# Fitting a nanobody to PqqD

How does a protein loop meet a surface that mixes greasy helical side chains, exposed backbone and acidic groups? Burying nonpolar atoms is favourable, but polar groups stripped of water need new partners. This is the problem posed by our target, coenzyme PQQ synthesis protein D (PqqD) from Eubacteriales.

Target sequence: MEVKKQLVLREIAGDYALIPVGDTVIKNNGLFSLSETGARIWELLPQADGAEQLVDALLEEYDVDRETLSRDVDEFLEQLRQMEIL

Starting nanobody: EVQLVESGGGLVQPGGSLRLSCAASGFTFGLNRMSWVRQAPGKGLEWIGRINIRGGTKYNPSLKSLVTISRDNSKNTLYLQMNSLRAEDTATYYCAKGPGFLSTLPGDLGGLAYWGQGTTVTVSS

Computed backbone of the complex, before any changes:
């Protein structure tokens, strides 16, 4: 999946922030917080072809319900699209 | 739809113990940091502690000897064990869900994004 903005991921006190770099503009104060698992999805995004591949990868790492995970992943990706990050 | 339902509150004598439960649904419980907060009558919110997805806990220093947070991801349930209860522990207790994967709010409050209706604990003789 193509990431359309220049963002760096930084760990802060057990949370994660996406920090814009260069001339990148993000409307909502330019800061986004990710959970630990959100940061993991972020690391996988460039190499994933879609939500199903992300879900498959996460199920290898975490013992959680596939249906609920798929819904949460779809919601996350839609949030990123609305912010024009994807 | 995210739902958090606290239970296990009630009347307990000083020095007693109580375990509260929080049943969660509508989100991937095992991938969410969870928190407990309380509100004594006429007071503001007081953070009790949180538990991360791996079971690691942090507690309010003033409460850490009295409380234990645990989770059972197979049952989508969060627990708060309270011991040596005192009258000042009388409060409504809430569980709270942290942000899922992403929060756009600066200064995310460590799991206060969604919370239940609470369960009331009264510590009285």
């Amino acid at each position: 999946m193509e990431v359309k903005k220049q963002l760096v991921l930084r760990e802060i006190a057990g949370d994660y922030a996406l920090i814009p770099v260069g001339d990148t503009v993000i409307k909502n104060n330019g800061l986004f917080s990710l959970s630990e698992t959100g940061a993991r999805i972020w690391e996988l995004l460039p190499q994933a072809d879609g939500a199903e591949q992300l879900v498959d990868a996460l199920l290898e790492e975490y013992d959680v319900d596939r249906e609920t995970l798929s819904r949460d992943v779809d919601e996350f990706l839609e949030q990123l699209r609305q912010m024009e990050i994807l | 739809e995210v739902q958090l339902v606290e239970s296990g509150g009630g009347l307990v004598q000083p020095g007693g113990s109580l375990r509260l439960s929080c049943a969660a649904s509508g989100f991937t419980f095992g991938l969410n940091r969870m928190s407990w907060v309380r509100q004594a009558p006429g007071k503001g919110l007081e953070w009790i502690g949180r538990i991360n997805i791996r079971g690691g806990t942090k507690y309010n220093p003033s409460l850490k000897s009295l409380v234990t947070i645990s989770r059972d991801n197979s049952k989508n349930t969060l627990y708060l064990q309270m011991n040596s209860l005192r009258a000042e522990d009388t409060a409504t207790y809430y569980c709270a869900k942290g942000p899922g994967f992403l929060s756009t709010l600066p200064g995310d409050l460590g799991g206060l994004a969604y919370w239940g209706q609470g369960t009331t604990v009264t510590v009285s003789s």

Every structure and outcome here comes from computation, not from an experiment. Numbering runs sequentially along each chain rather than following an antibody scheme. Substitutions are always in the binder, whose binding loops are CDR1, CDR2 and CDR3. Each variant is compared with the parent sequence, the best design so far.

## 1. Gly30Ser

Q: Gly30 in CDR1 grazes target Val64. True or false: Gly30Ser changes predicted binding very little.

A: False; predicted binding deteriorates, and no reliable pose emerges. The loop may need glycine's backbone freedom, though the contacts cannot establish this.

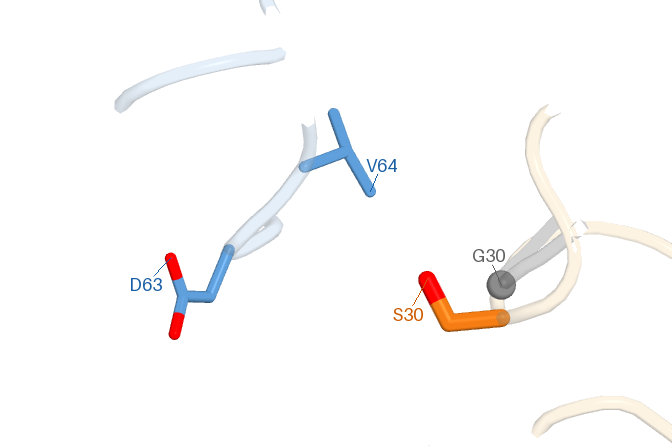
Gly30Ser near target Asp63 and Val64, with the old side chain gray, the new one orange and target residues blue. Throughout, dashed lines are the polar contacts of just the one model drawn; only those that persist from model to model count as bonds in the text.

## 2. Asn52Asp/Leu102Phe/Ser103Asp

Q: Asn52 in CDR2 has no steady partner. In CDR3, Leu102 lies against target Phe32, Leu34, Phe76, Gln79 and Met83, while Ser103 pairs backbones with target Ser33. Does Asn52Asp/Leu102Phe/Ser103Asp sacrifice predicted binding strength?

A: No, predicted strength improves, and this becomes the parent sequence. Phe102 adds target Leu80, Asp103 keeps the backbone bond, and Asp52 remains unengaged. Binder Arg50, Ile53 and Lys58 gain target Asp15, Glu36 and Ala13 respectively, while binder Thr104 loses target Phe32. The ring may fill the nonpolar patch better, but no substitution is isolated.

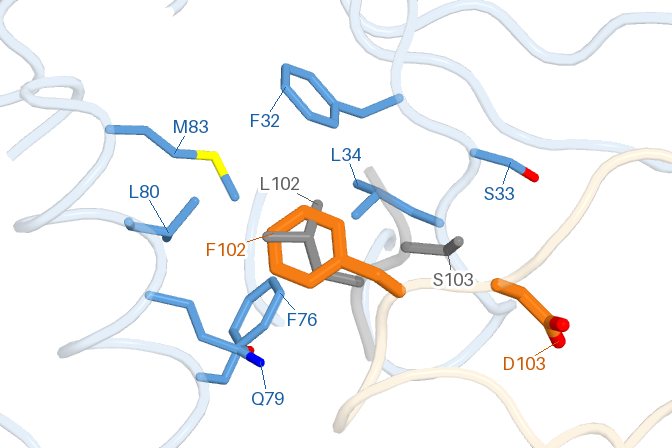
Leu102Phe and Ser103Asp near target Ser33, Leu34, Phe76, Leu80 and Met83.

## 3. Lys58Asn

Q: Lys58 in CDR2 forms a salt bridge with target Asp15 and a hydrogen bond to target Ala13's backbone. What does Lys58Asn do to complex formation?

A: It is predicted to leave it essentially unaffected, and the parent sequence stays. Asn58 makes no lasting contact, so lysine's bonds appear dispensable.

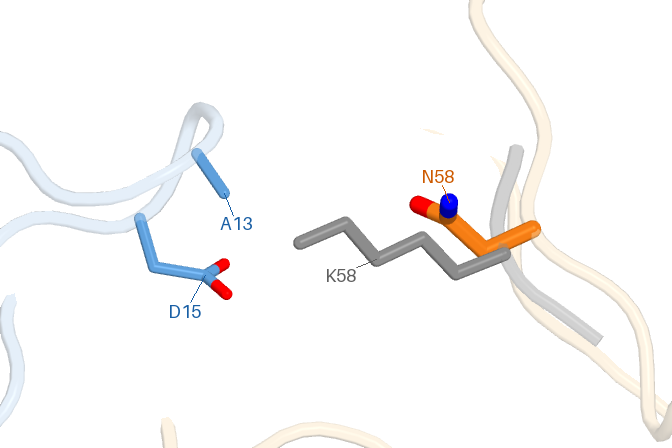
Lys58Asn near target Ala13 and Asp15.

## 4. Arg54Tyr

Q: Arg54 in CDR2 forms a salt bridge with target Glu36. True or false: Arg54Tyr hardly changes predicted binding.

A: False; predicted binding deteriorates sharply, and the binder cannot be placed confidently. Either the lost charge or the rigid ring could be responsible.

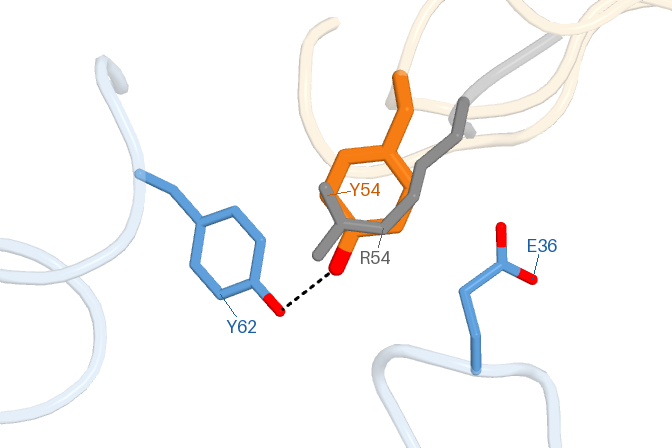
Arg54Tyr near target Glu36 and Tyr62.

## 5. Leu31Gln/Phe101Tyr/Pro106Leu

Q: Leu31 in CDR1 rests on target Thr37, Tyr62 and Val64. In CDR3, Phe101 sits among target Thr37, Gly38, Ile41, Asp72, Val73 and Phe76, and Pro106 brushes target Asp15. How does Leu31Gln/Phe101Tyr/Pro106Leu affect complex formation?

A: Formation is predicted to be strongly disfavoured, with no dependable structure. Burying new polar groups may be costly, but blame cannot be apportioned.

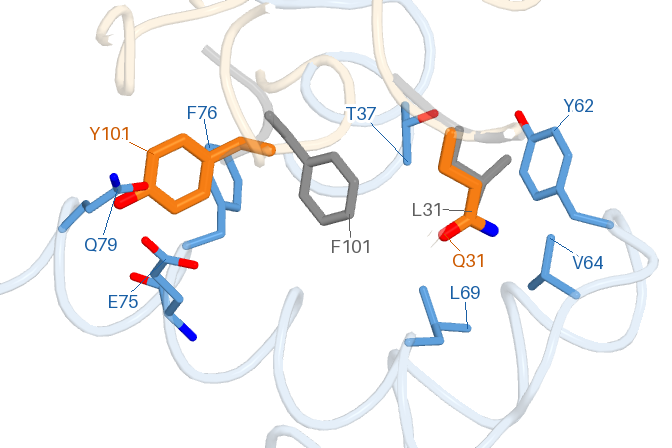
Phe101Tyr and Leu31Gln, laid onto the earlier pose, near target Thr37, Tyr62, Val64 and Phe76.

## 6. Phe101Leu

Q: Phe101 occupies that pocket between helices and pairs backbones with target Ser35. True or false: Phe101Leu changes predicted binding very little.

A: False; predicted binding deteriorates greatly, leaving the pose uncertain. Leucine is also hydrophobic, so the pocket probably needs the ring's size and flat shape.

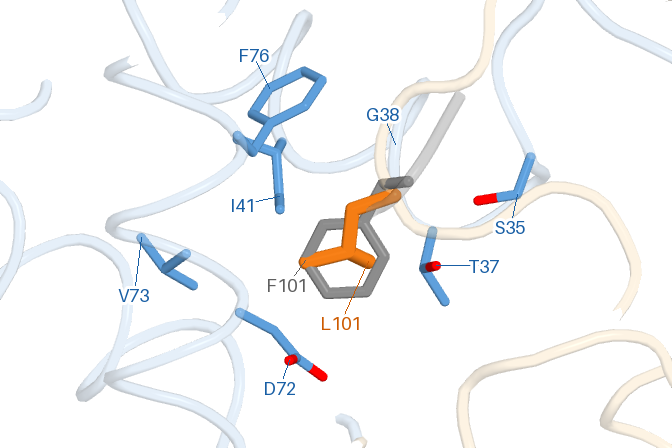
Phe101Leu near target Thr37, Ile41, Val73 and Phe76.

## 7. Arg54Gly

Q: Does Arg54Gly, removing the side chain that pairs with target Glu36, sacrifice predicted strength?

A: No, predicted strength is preserved, though the substitution is not carried forward. Gly54 only skims Glu36, binder Asp52 approaches that like charge, and binder Pro106 meets target Asp15. The salt bridge seems expendable, so tyrosine's problem is more likely its bulk.

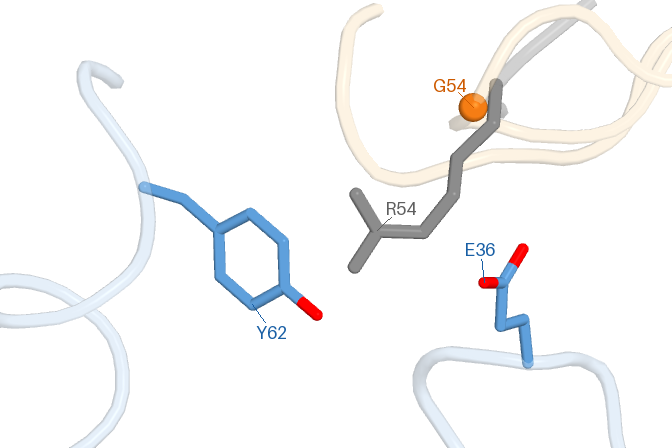
Arg54Gly near target Glu36 and Tyr62.

## 8. Ile53Val

Q: Ile53 in CDR2 leans on target Glu36 and Tyr62. What does Ile53Val do to complex formation?

A: Formation is predicted to be disfavoured, without a trustworthy pose. Valine, one carbon smaller, may not reach those neighbours.

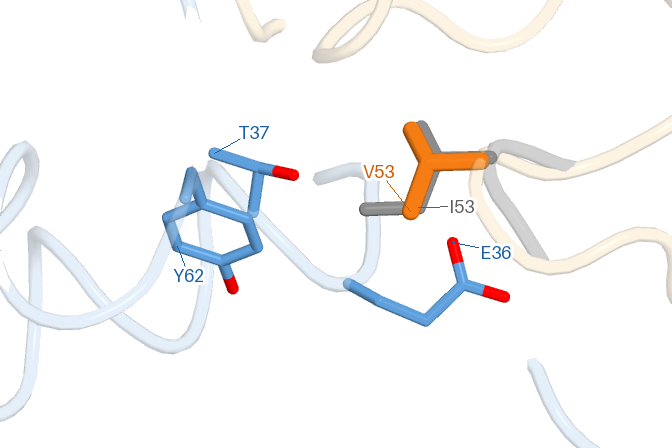
Ile53Val near target Glu36, Thr37 and Tyr62.

## 9. Lys58Tyr/Phe102Leu/Asp108Gly

Q: Lys58 bonds to target Ala13 and Asp15, Phe102 covers the patch around target Leu80, and Asp108 in CDR3 has no regular contact. True or false: Lys58Tyr/Phe102Leu/Asp108Gly hardly changes predicted binding.

A: False; predicted binding deteriorates severely, and the arrangement is unresolved. Losing the ring is a plausible cause, but either accompanying substitution could contribute.

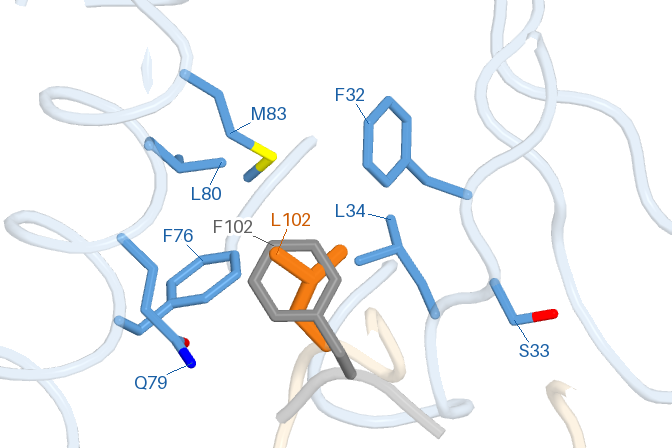
Phe102Leu near target Leu34, Phe76, Leu80 and Met83.

## 10. Pro99Gln

Q: Pro99 in CDR3 lightly touches target Gln79. Does Pro99Gln sacrifice predicted strength?

A: No, predicted strength improves, giving a new parent sequence. Gln99 touches just as lightly, binder Asp52 nears target Glu36, and binder Phe101 loses target Gly38. These contacts do not explain the gain; perhaps removing proline relaxes the loop.

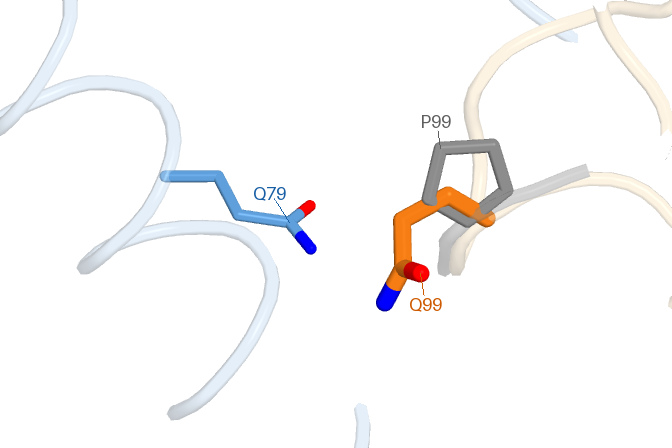
Pro99Gln near target Gln79.

## 11. Leu31Ile

Q: Leu31 nestles against target Thr37, Tyr62 and Val64. How does Leu31Ile affect complex formation?

A: Formation is predicted to be disfavoured. Ile31 keeps its backbone bond to target Thr37 but loses Val64, and binder Phe101 loses target Val73. Branching nearer the backbone apparently fits less well, despite equal volume.

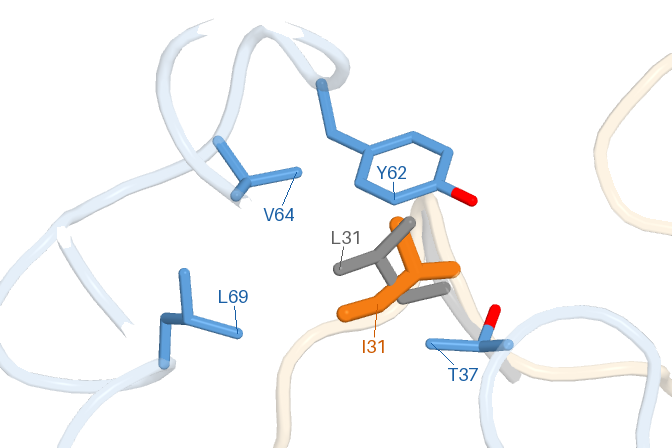
Leu31Ile near target Thr37, Tyr62 and Val64.

## 12. Phe101His

Q: Phe101 contacts target Thr37, Ile41, Asp72, Val73 and Phe76. True or false: Phe101His changes predicted binding very little.

A: False; predicted binding falls steeply, with no convincing placement. Aromaticity alone seems insufficient, since histidine brings a smaller, polar ring to a largely nonpolar pocket.

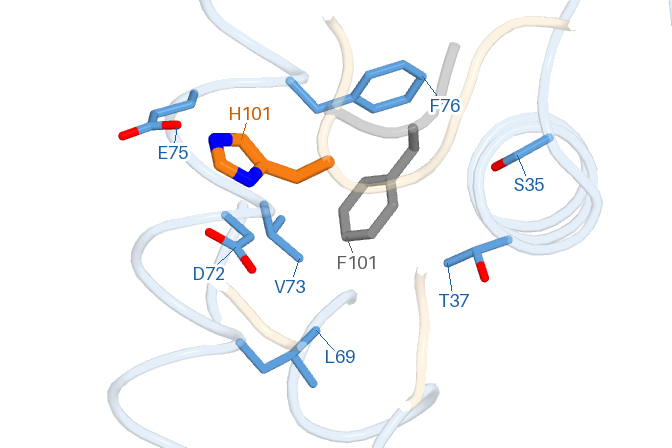
Phe101His, laid onto the earlier pose, near target Thr37, Asp72, Val73 and Phe76.

## 13. Gln99Lys/Phe101Asp/Asp103Ser

Q: Gln99 grazes target Gln79, Phe101 fills its pocket, and Asp103 lies along target Ser33 to Ser35, near Asp15. Does Gln99Lys/Phe101Asp/Asp103Ser sacrifice predicted strength?

A: Yes, much predicted strength is lost, and no reliable complex emerges. A carboxylate in the pocket beside target Asp72 is the likeliest cause, although it is not tested alone.

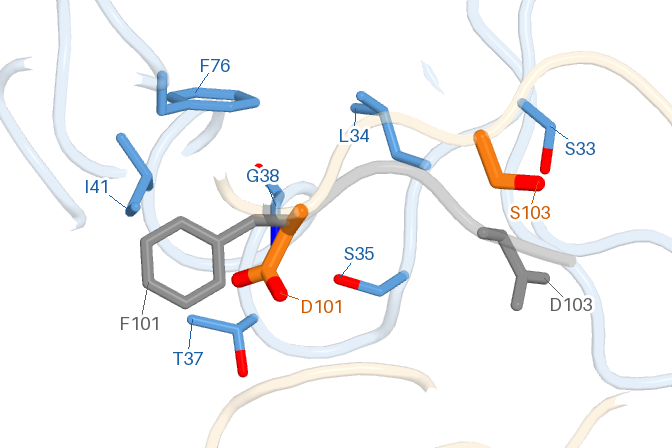
Phe101Asp and Asp103Ser near target Ser33, Ser35, Ile41 and Phe76.

## 14. Asp103Ser

Q: Asp103 pairs backbones with target Ser33 and sits near target Asp15. What does Asp103Ser alone do to complex formation?

A: Formation is predicted to be favoured, and this becomes the parent sequence. Ser103 keeps the backbone pairing and hydrogen-bonds to Asp15, probably replacing repulsion with attraction. Binder Gln99 settles against target Gln79, while binder Lys58 and Leu105 lose their Asp15 contacts. Variant 2 may therefore improve despite its Asp103.

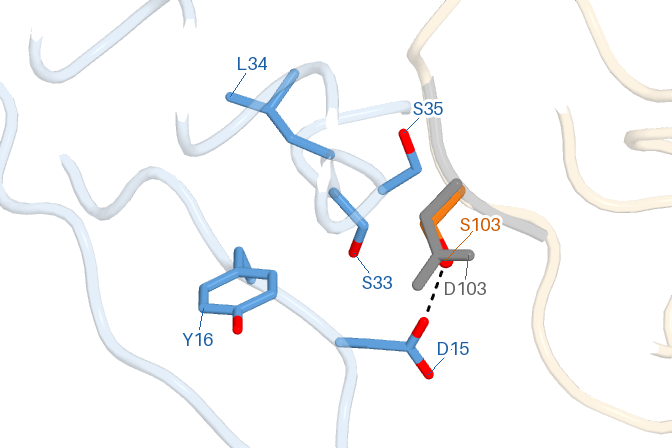
Asp103Ser near target Asp15, Ser33, Leu34 and Ser35.

## 15. Phe27Trp

Q: Phe27 in CDR1 skims target Thr68 and Asp72. True or false: Phe27Trp hardly changes predicted binding.

A: True, and the parent sequence stays. Trp27 makes the same glancing contacts, suggesting that the larger ring finds nothing more to cover.

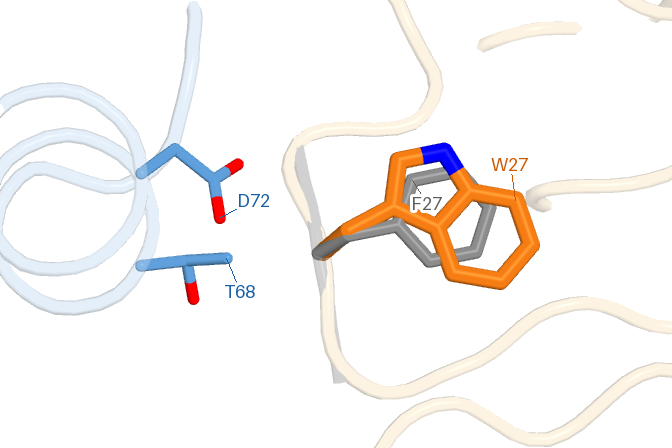
Phe27Trp near target Thr68 and Asp72.

## 16. Thr104Ile

Q: Thr104 in CDR3 now has no consistent target contact. Does Thr104Ile sacrifice predicted strength?

A: Yes, predicted strength drops. Ile104 brushes target Asp15, and binder Arg33 loses its hydrogen bond to target Gly14's backbone. The cost may be indirect, through a shifted loop.

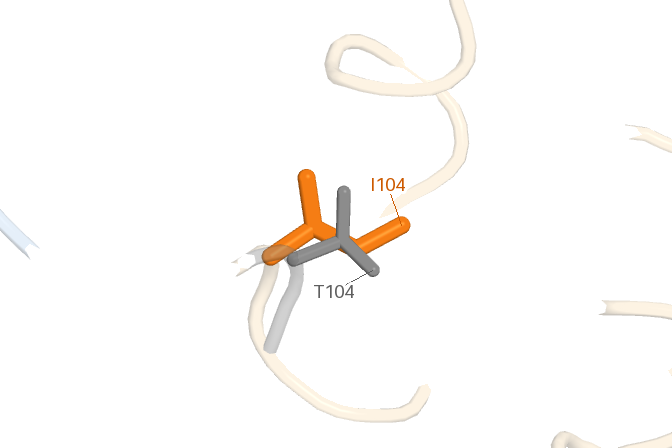
Thr104Ile, with no target residue close enough to draw.

## 17. Ser103Met

Q: Ser103 hydrogen-bonds to target Asp15 and fits against target Ser33, Leu34 and Ser35. How does Ser103Met affect complex formation?

A: Formation is predicted to be strongly disfavoured. Met103 keeps the backbone pairing but presses against Asp15 without hydrogen bonding. Binder Arg33, Arg50 and Phe102 lose their links to target Gly14, Asp15 and Leu80 respectively. The longer side chain probably crowds the interface.

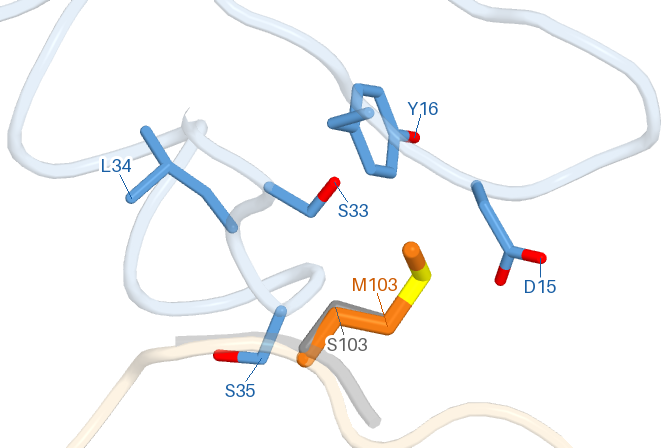
Ser103Met near target Asp15, Ser33 and Leu34.

## 18. Gln99Lys/Phe102Leu/Ser103Thr

Q: Gln99 meets target Gln79, Phe102 covers its nonpolar patch, and Ser103 bonds to target Asp15. True or false: Gln99Lys/Phe102Leu/Ser103Thr changes predicted binding very little.

A: False; predicted binding deteriorates greatly. Leu102 loses target Leu34, Leu80 and Met83, and Thr103 lacks the Asp15 bond. These losses seem to outweigh gains such as Lys99 reaching target Glu75, though the individual effects remain entangled.

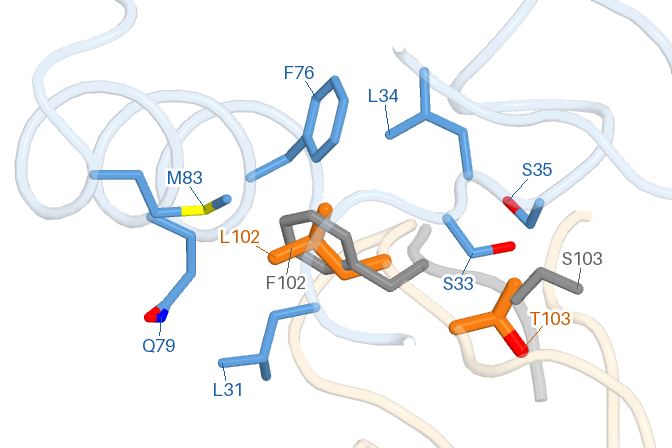
Phe102Leu and Ser103Thr near target Ser33, Leu34, Phe76, Gln79 and Met83.

## What this target wants

The best design is variant 14, which carries Asn52Asp/Pro99Gln/Leu102Phe. It has a confidently modelled interface and is predicted to bind far better than the start.

Final sequence: EVQLVESGGGLVQPGGSLRLSCAASGFTFGLNRMSWVRQAPGKGLEWIGRIDIRGGTKYNPSLKSLVTISRDNSKNTLYLQMNSLRAEDTATYYCAKGQGFFSTLPGDLGGLAYWGQGTTVTVSS

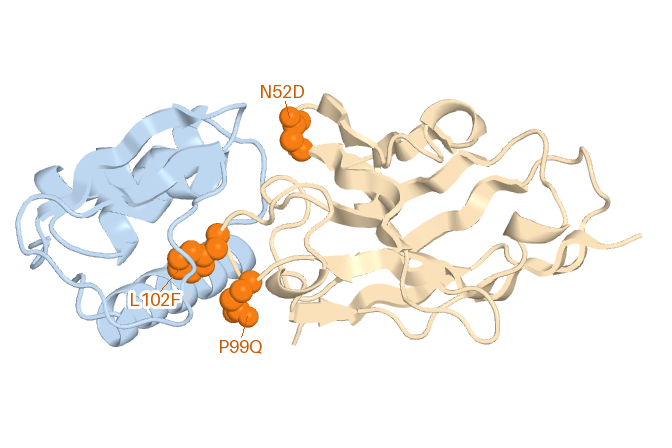
The final complex, with the target pale blue, the binder pale orange and side chains that differ from the start as orange spheres.

The predictions favour two neighbouring phenylalanines in CDR3. Phe101 sits against target Ile41 and Phe76, while Phe102, never varied alone, covers target Leu34, Leu80 and Met83. Backbone bonds to target Ser33 and Ser35 flank this pair. Small, polar Ser103 suits target Asp15, and glutamine is preferred to proline at binder position 99.

In the other loops, the predictions favour the particular shapes of Leu31 and Ile53 beside target Tyr62. Binder Thr28 bonds to target Asp72, and binder Arg33 and Arg50 pair with target Asp15, but their importance is untested. The charges of binder Arg54 and Lys58 each appear optional.

The predictions discourage smaller or more polar residues at binder position 101, bulk or negative charge at 103, tyrosine at 54, serine at 30 and isoleucine at 104.